The surface covered by this nanobody is mostly helical, with exposed glutamates, a proline and tyrosines lying beside a glutamine-bearing helix and its adjoining loop. It belongs to a thiopeptide-type bacteriocin biosynthesis protein from an unclassified Chryseobacterium, of which the sequence may be only one domain. Every structure and binding effect described here comes from computational prediction, and none is measured.

Target: MKRKFIPGSEWLYLKIYTGVKTADLILEEAVQPLVEYLQENNYISKWFFIRYNDPKPHLRVRFRLNNINDYDKILNKINESLKEYIESDEISNIVIDTYNREIERYGENTIEEAETLFCINSEFTLQCVHYDDEEKIIVSLFYIDEVLSKLNLSTEEKLNWIKDFNIAFK

Starting nanobody: QVQLQESGGGLVQPGGSLRLSCAASGSISSFHRVGWYRQAPGKQRELVAAIYRGGTIIYADSVKGRFTISRDNAKNTVYLQMNSLKPEDTAVYYCTAKTYRGAPDYWGQGTQVTVSS

Backbone model:
């Protein structure tokens, strides 16, 4: 089981530093069209994002490439999609980093299924970006509980997943 | 139910221009995305250009710089201005609309564009 994915490998891990309110704008205007383009051209098989605040607010976006030889093309498309927001200072910084799978948390035999759930959740979250914060939380909690129940996870596994999800939604 | 009707296709010489139009039966300003796909004989359909509800525009790499997508919300019409046309652009061009993320696309019947000397 491969655990670490450096830049140029099978996962592209992108950090987009932007304020909390601007993040919804970036998700709707840049990330959503970019992801649809990458999916429809079969460049990626999975993607997911979380919101993170430490040390500064940012989006953590991960793309699983179908073919690592497409890495440069995908990176160029990412740059095209984000350029306007960098020039306007709505995005303060962009980082490409190593994706370290949390195998201890999600399980060696279940990490790929967990990544599929992260993808489904991220797709659902994009559909809901227009909801107010309370609506987002309520709908997301029902959705997560339903999906986690279908995975037959232990109570502790569910709690760990929910804690990580709650951080991403804040 | 969204109905889409394309017009403006035809035969043009390499280097020429065409403007495609697509009339929609719904309010295109509220759709998640409107755009154009094309399909050449024996090939899969491919995205050409799209406009998202927020105004974001995406182009296929093969047409970027030569094609311009636009819309007129008052007329519920989407346009594709195609300049510097090449024989490789020969295809049936389809207007498409997606009412919300994850919805299946609605498709027009298509309009033929042929670039030949």
């Amino acid at each position: 089981m491969k655990r670490k994915f450096i830049p140029g490998s099978e996962w592209l891990y992108l950090k987009i530093y932007t304020g909390v309110k601007t993040a919804d704008l970036i998700l709707e205007e840049a990330v959503q069209p970019l992801v649809e383009y990458l999916q429809e051209n079969n460049y990626i098989s999975k993607w997911f994002f979380i919101r993170y605040n430490d040390p500064k607010p940012h989006l953590r976006v991960r793309f699983r490439l179908n073919n690592i030889n497409d890495y440069d093309k995908i990176l160029n498309k990412i740059n095209e999609s984000l350029k306007e927001y960098i020039e306007s200072d709505e995005i303060s910084n962009i980082v490409i980093d190593t994706y370290n799978r949390e195998i201890e948390r999600y399980g060696e035999n279940t990490i790929e299924e967990a990544e599929t759930l992260f993808c489904i959740n991220s797709e659902f979250t994009l559909q809901c970006v227009h909801y107010d914060d309370e609506e987002k939380i309520i709908v997301s909690l029902f959705y997560i509980d339903e999906v986690l129940s279908k995975l037959n996870l232990s109570t502790e596994e569910k709690l760990n997943w929910i804690k990580d999800f709650n951080i991403a939604f804040k | 139910q969204v109905q889409l009707q394309e017009s403006g296709g035809g035969l043009v010489q390499p280097g020429g221009s065409l403007r495609l139009s697509c009339a929609a039966s719904g309010s295109i300003s509220s759709f998640h995305r409107v755009g154009w796909y094309r399909q050449a004989p024996g090939k899969q359909r491919e995205l050409v250009a799209a406009i998202y509800r927020g105004g974001t525009i995406i182009y296929a790499d093969s047409v970027k710089g030569r094609f311009t997508i636009s819309r007129d919300n008052a007329k519920n019409t989407v346009y594709l201005q195609m300049n510097s046309l090449k024989p490789e652009d020969t295809a049936v061009y389809y207007c498409t609309a997606k009412t919300y993320r994850g919805a299946p696309d609605y498709w027009g019947q298509g309009t033929q564009v042929t670039v030949s000397s």

Residues are numbered sequentially along each chain, without an antibody numbering scheme. All swaps are in the binder, and each design is built on and compared with the best so far, called the reference.

The first design is H32M+R101T. In CDR1, H32 touches target Q32 and hydrogen-bonds to E36, while R101 in CDR3 forms salt bridges with target E36 and E123 and lies against L126 and Q127. The pair is predicted to destabilize the complex greatly, and no reliable binding geometry emerges. Losing both partners of E36 together is a plausible cause.

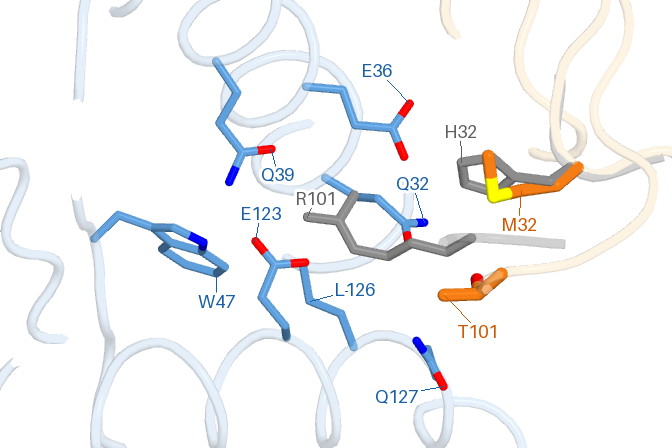
H32M+R101T overlaid on the earlier pose near target Q32, E36, E123 and Q127, with old side chains gray, new ones orange and target residues blue. Each close-up shows one of several predicted models, with close polar atoms joined by dashes; some don't hold up in repeat predictions, and the text doesn't count them.

G54K adds a side chain in CDR2, where glycine only grazes target E29. Predicted affinity increases, and this design becomes the reference. The lysine rests against target E28, probably supplying both contact area and a positive charge suited to this acidic patch.

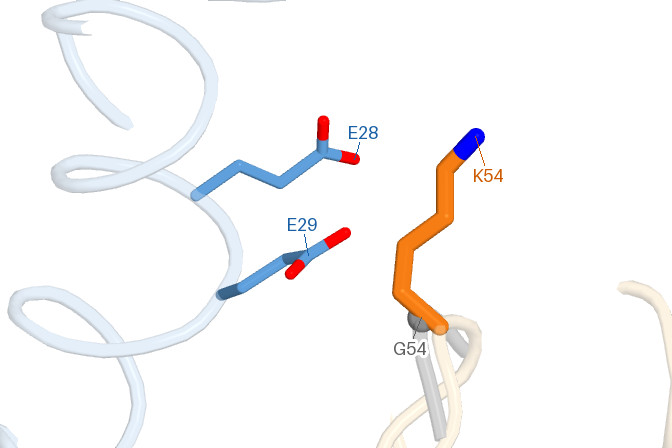
G54K beside target E28 and E29.

H32R+Y100G+R101G replaces the histidine bonded to target E36, a CDR3 tyrosine without a steady contact, and the arginine bridging target E36 and E123. The design scores about level with the reference, which stays. In a shifted pose, R32 forms a salt bridge with E36, and the G101 backbone hydrogen-bonds to target Q127 and Y131. These gains may offset the loss of R101.

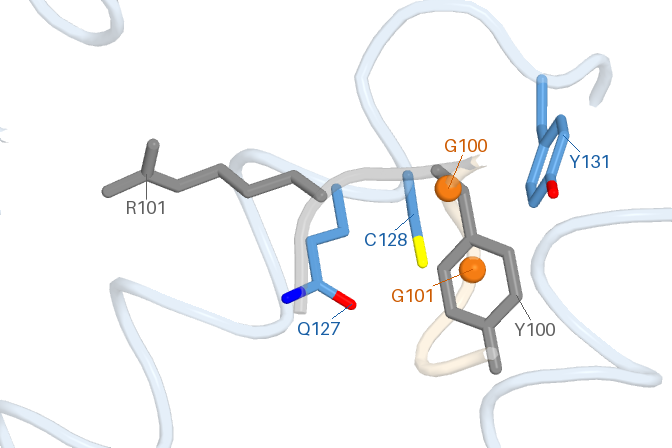
Y100G and R101G near target Q127, C128 and Y131, with the old binder overlaid on the new pose.

R101G alone removes the same arginine from target E36, E123 and Q127. It is a poorer predicted binder. With Y100 still present, G101 merely brushes Q127 and lacks the backbone bonds just seen, so the salt bridges appear to be lost without compensation.

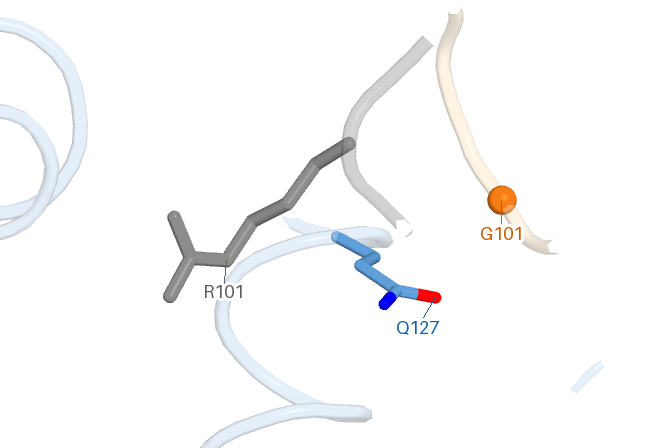
R101G near target Q127, with the old binder overlaid on the new pose.

Y52F+Y100G+R101G combines the two CDR3 glycines with a swap in CDR2, where Y52 lies on target P33 and hydrogen-bonds to E36. It comes out ahead in the prediction, and all three swaps enter the reference. The pose shifts: F52 covers target Q32, P33 and E36, binder H32 leaves E36 for Q32, L126 and Q127, and G101 again bonds to Q127 and Y131. Removing Y100 may let the loop's backbone reach the target, although the contribution of F52 is not isolated.

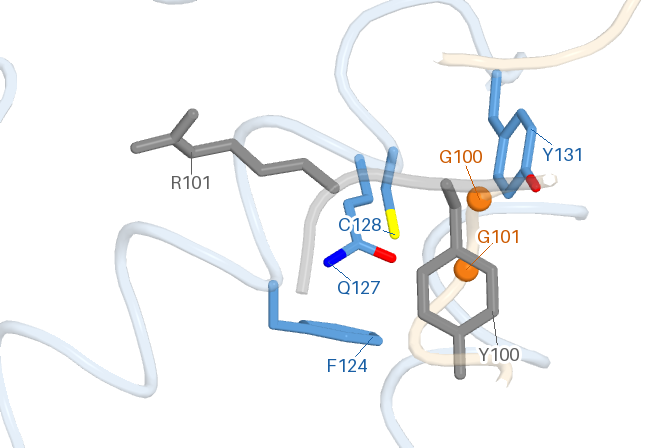
Y100G and R101G near target F124, Q127, C128 and Y131, with the old binder overlaid on the new pose.

In H32R+V34L+D105Q, only the histidine starts with steady contacts, to target Q32, L126 and Q127. The design scores below the reference. R32 keeps Q32 and Q127 but loses L126, and binder K98 trades target Q127 for a salt bridge with E36. Neither L34 nor Q105 engages the target, so any effect of theirs is probably indirect.

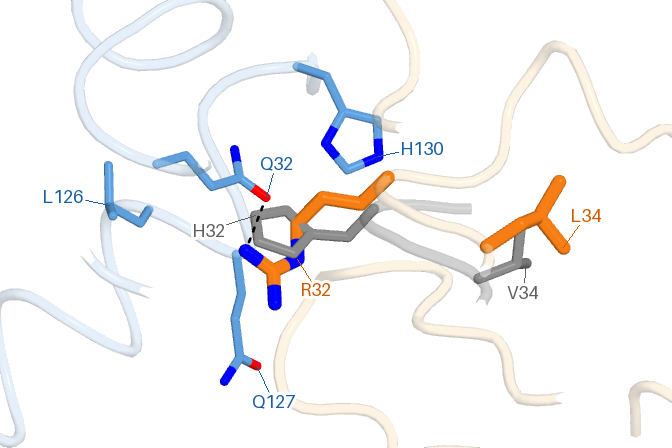
H32R and V34L with target Q32, L126, Q127 and H130.

H32R+I57A+D105Q replaces that same histidine and two residues lacking steady target contacts, one now in CDR2. Predicted affinity decreases sharply. R32 loses the hydrogen bond to target Q32 but gains a salt bridge with E36, and other salt bridges appear, so the contacts explain the drop poorly. I57 may help support its loop.

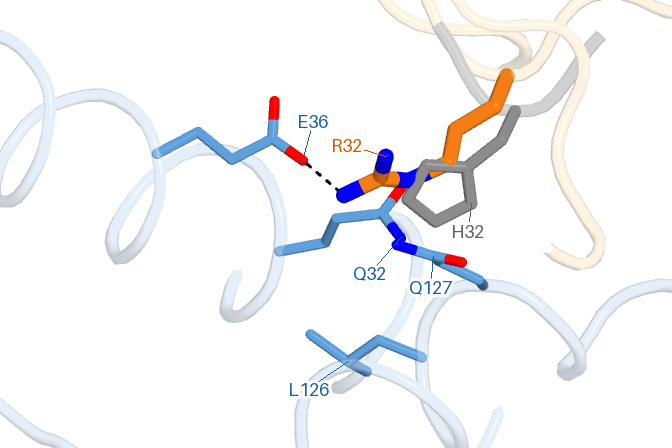
H32R among target Q32, E36, L126 and Q127.

H32T+K54N+G100F alters all three CDRs: H32 bonds to target Q32, K54 lies against target E28 and E29, and G100 skims target Q127 and Y131. This design falls far behind in the prediction and has no dependable placement. Shorter side chains at 32 and 54, the lost charge and renewed bulk at 100 could each contribute.

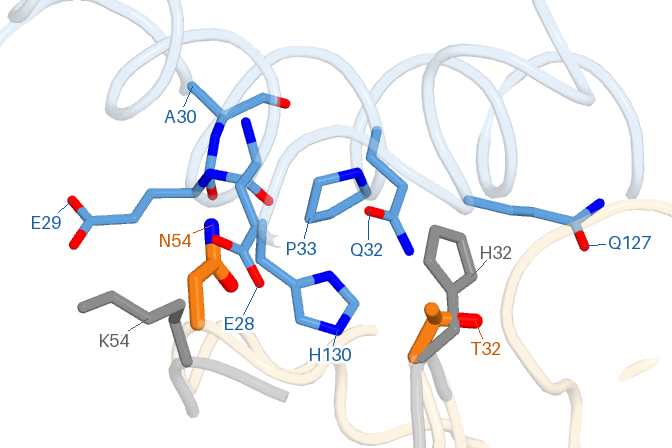
H32T and K54N overlaid on the earlier pose near target E28, E29, Q32 and Q127.

H32T+F52M+G102A changes the histidine at target Q32, the ring over target P33, and a glycine whose backbone bonds to target Q127. It is a much poorer predicted binder, again without a credible pose. Threonine may be too short at 32, and methionine lacks a flat face for the proline, but the swaps cannot be judged separately.

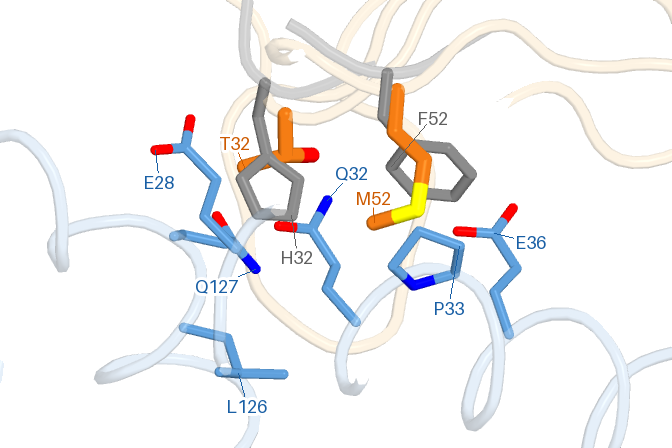
H32T and F52M overlaid on the earlier pose near target Q32, P33, E36 and Q127.

T56P+G102A replaces two hydrogen-bonding residues: T56 in CDR2 bonds to the backbone of target E29, and G102 to target Q127. The design scores far below the reference. P56 touches target E29 and P33 but cannot donate a hydrogen bond, and A102 loses its bond and only grazes target F124. Both swaps also restrict the backbone, which may distort the loops.

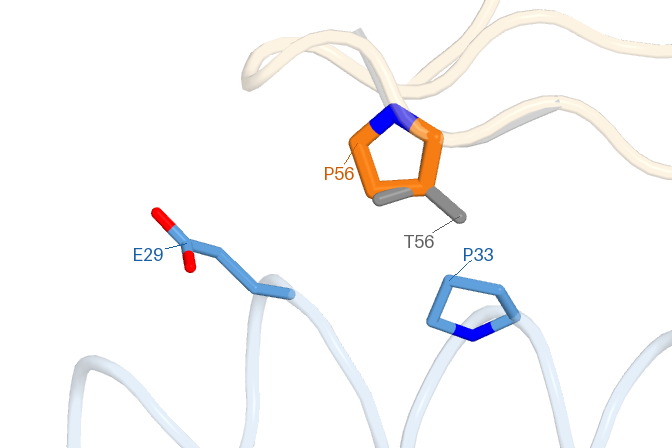
T56P beside target E29 and P33.

R33L acts on the CDR1 arginine that lies along target E36 and forms a salt bridge with it. This single swap is predicted to destabilize the complex severely, leaving its arrangement uncertain. Leucine cannot pair with a carboxylate, which suggests that this charge is an anchor.

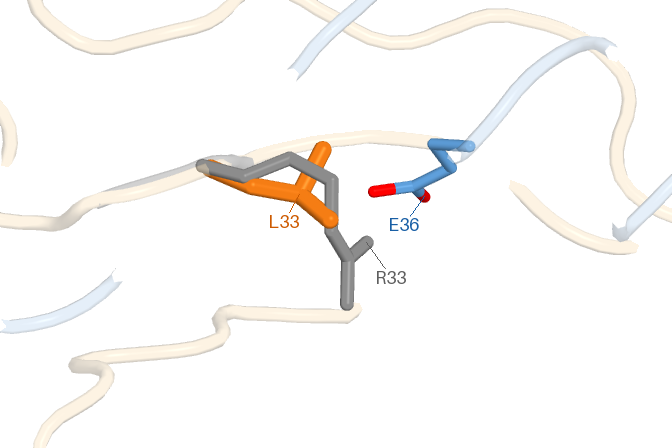
R33L overlaid on the earlier pose beside target E36.

K54D+Y59V reverses the charge next to target E28 and E29 and shrinks a CDR2 tyrosine in faint contact with target Y37. Predicted affinity decreases steeply, and the binder cannot be placed with confidence. Repulsion between aspartate and the glutamates would fit the earlier gain from lysine, though Y59V may share the cost.

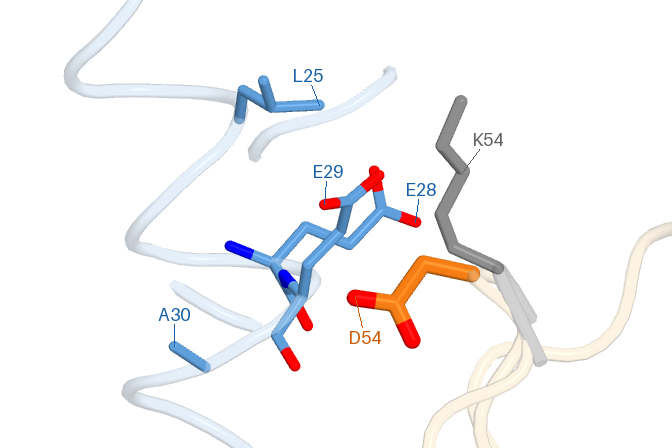
K54D overlaid on the earlier pose near target L25, E28, E29 and A30.

Y59W+G101H+G102L enlarges the tyrosine near target Y37 and the two glycines whose backbones bond to target Q127. It comes out behind in the prediction. W59 makes little contact and L102 keeps its backbone bond, while H101 bonds to target Q32 and E123 in place of Q127 and Y131. As the pose shifts, binder H32 and R33 lose packing, so the new CDR3 contacts seem to come at the expense of CDR1.

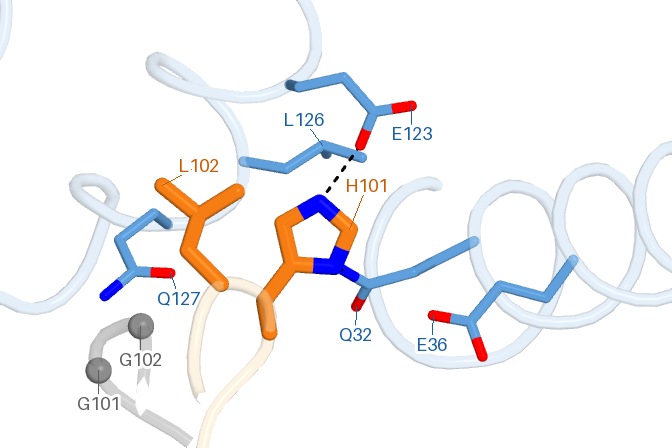
G101H and G102L near target Q32, E123, L126 and Q127, with the old binder overlaid on the new pose.

V34M+R53S changes a residue with no steady target contact and a CDR2 arginine that pairs with target E28 and rests on H130. The design is a poorer predicted binder. M34 gains no contact, S53 scarcely reaches E28, and binder K54 also loses that glutamate. The missing salt bridge is the likeliest explanation, although it is not isolated.

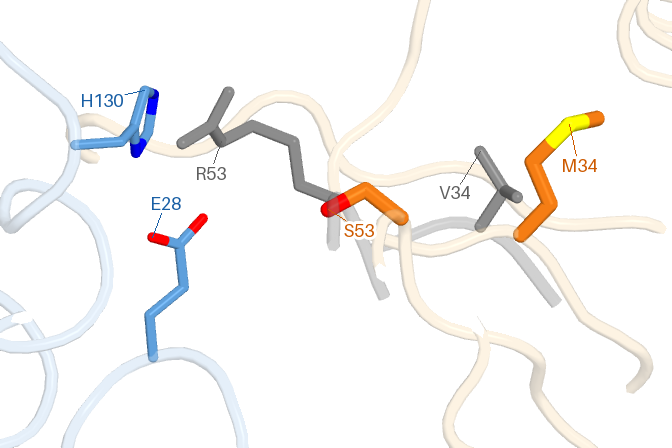
V34M+R53S with target E28 and H130.

H32R+T99G replaces the histidine touching target Q32, L126 and Q127 and a CDR3 threonine that brushes target Y131. It is predicted to stabilize the complex and becomes the reference. R32 keeps the hydrogen bond to Q32 while adding a salt bridge with E36, and binder R33 regains target E40, although G102 loses its bond to Q127. G99 has no steady contact but may help the loop adjust. Given its earlier mixed results, the value of R32 seems to depend on the accompanying swaps.

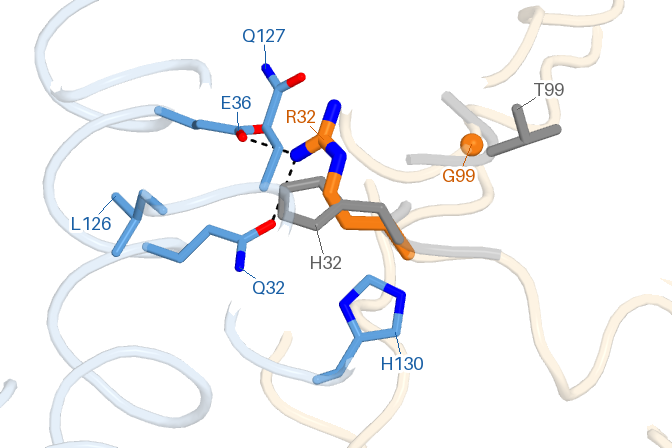
H32R+T99G with target Q32, E36, L126, Q127 and H130.

This design is the best overall. It carries H32R+Y52F+G54K+T99G+Y100G+R101G, has a confidently modelled interface, and is a far better predicted binder than the starting nanobody.

Final nanobody: QVQLQESGGGLVQPGGSLRLSCAASGSISSFRRVGWYRQAPGKQRELVAAIFRKGTIIYADSVKGRFTISRDNAKNTVYLQMNSLKPEDTAVYYCTAKGGGGAPDYWGQGTQVTVSS

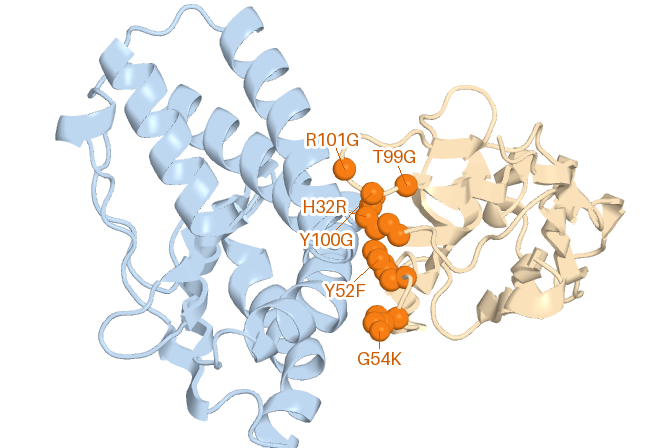
The final complex, with the target pale blue, the binder pale orange and side chains that differ from the start as orange spheres.

Against this target, the predictions favor long, positive side chains facing the glutamates: binder R33 at E36 and E40, R53 and K54 at E28 and E29, and, in a suitable context, R32 at Q32 and E36. They favor an aromatic ring at binder position 52 over target P33, with I58 alongside, and a hydrogen-bond donor at 56 for the backbone of target E29. The framework extends the interface, with binder Y37 and L47 meeting target E40, and binder D61 meeting target Y37, N41 and Y43. In CDR3, the preferred solution is a run of glycines that lets the backbone at 101 bond to target Q127 and Y131.

The predictions argue against leucine at binder position 33 and against removing R101 with no other change. With less certainty, because the swaps come in groups, they disfavor threonine at 32, loss of positive charge at 53 or 54, proline at 56, renewed bulk at 100 to 102, and swaps at 34, 57 and 105, which may matter without touching the target.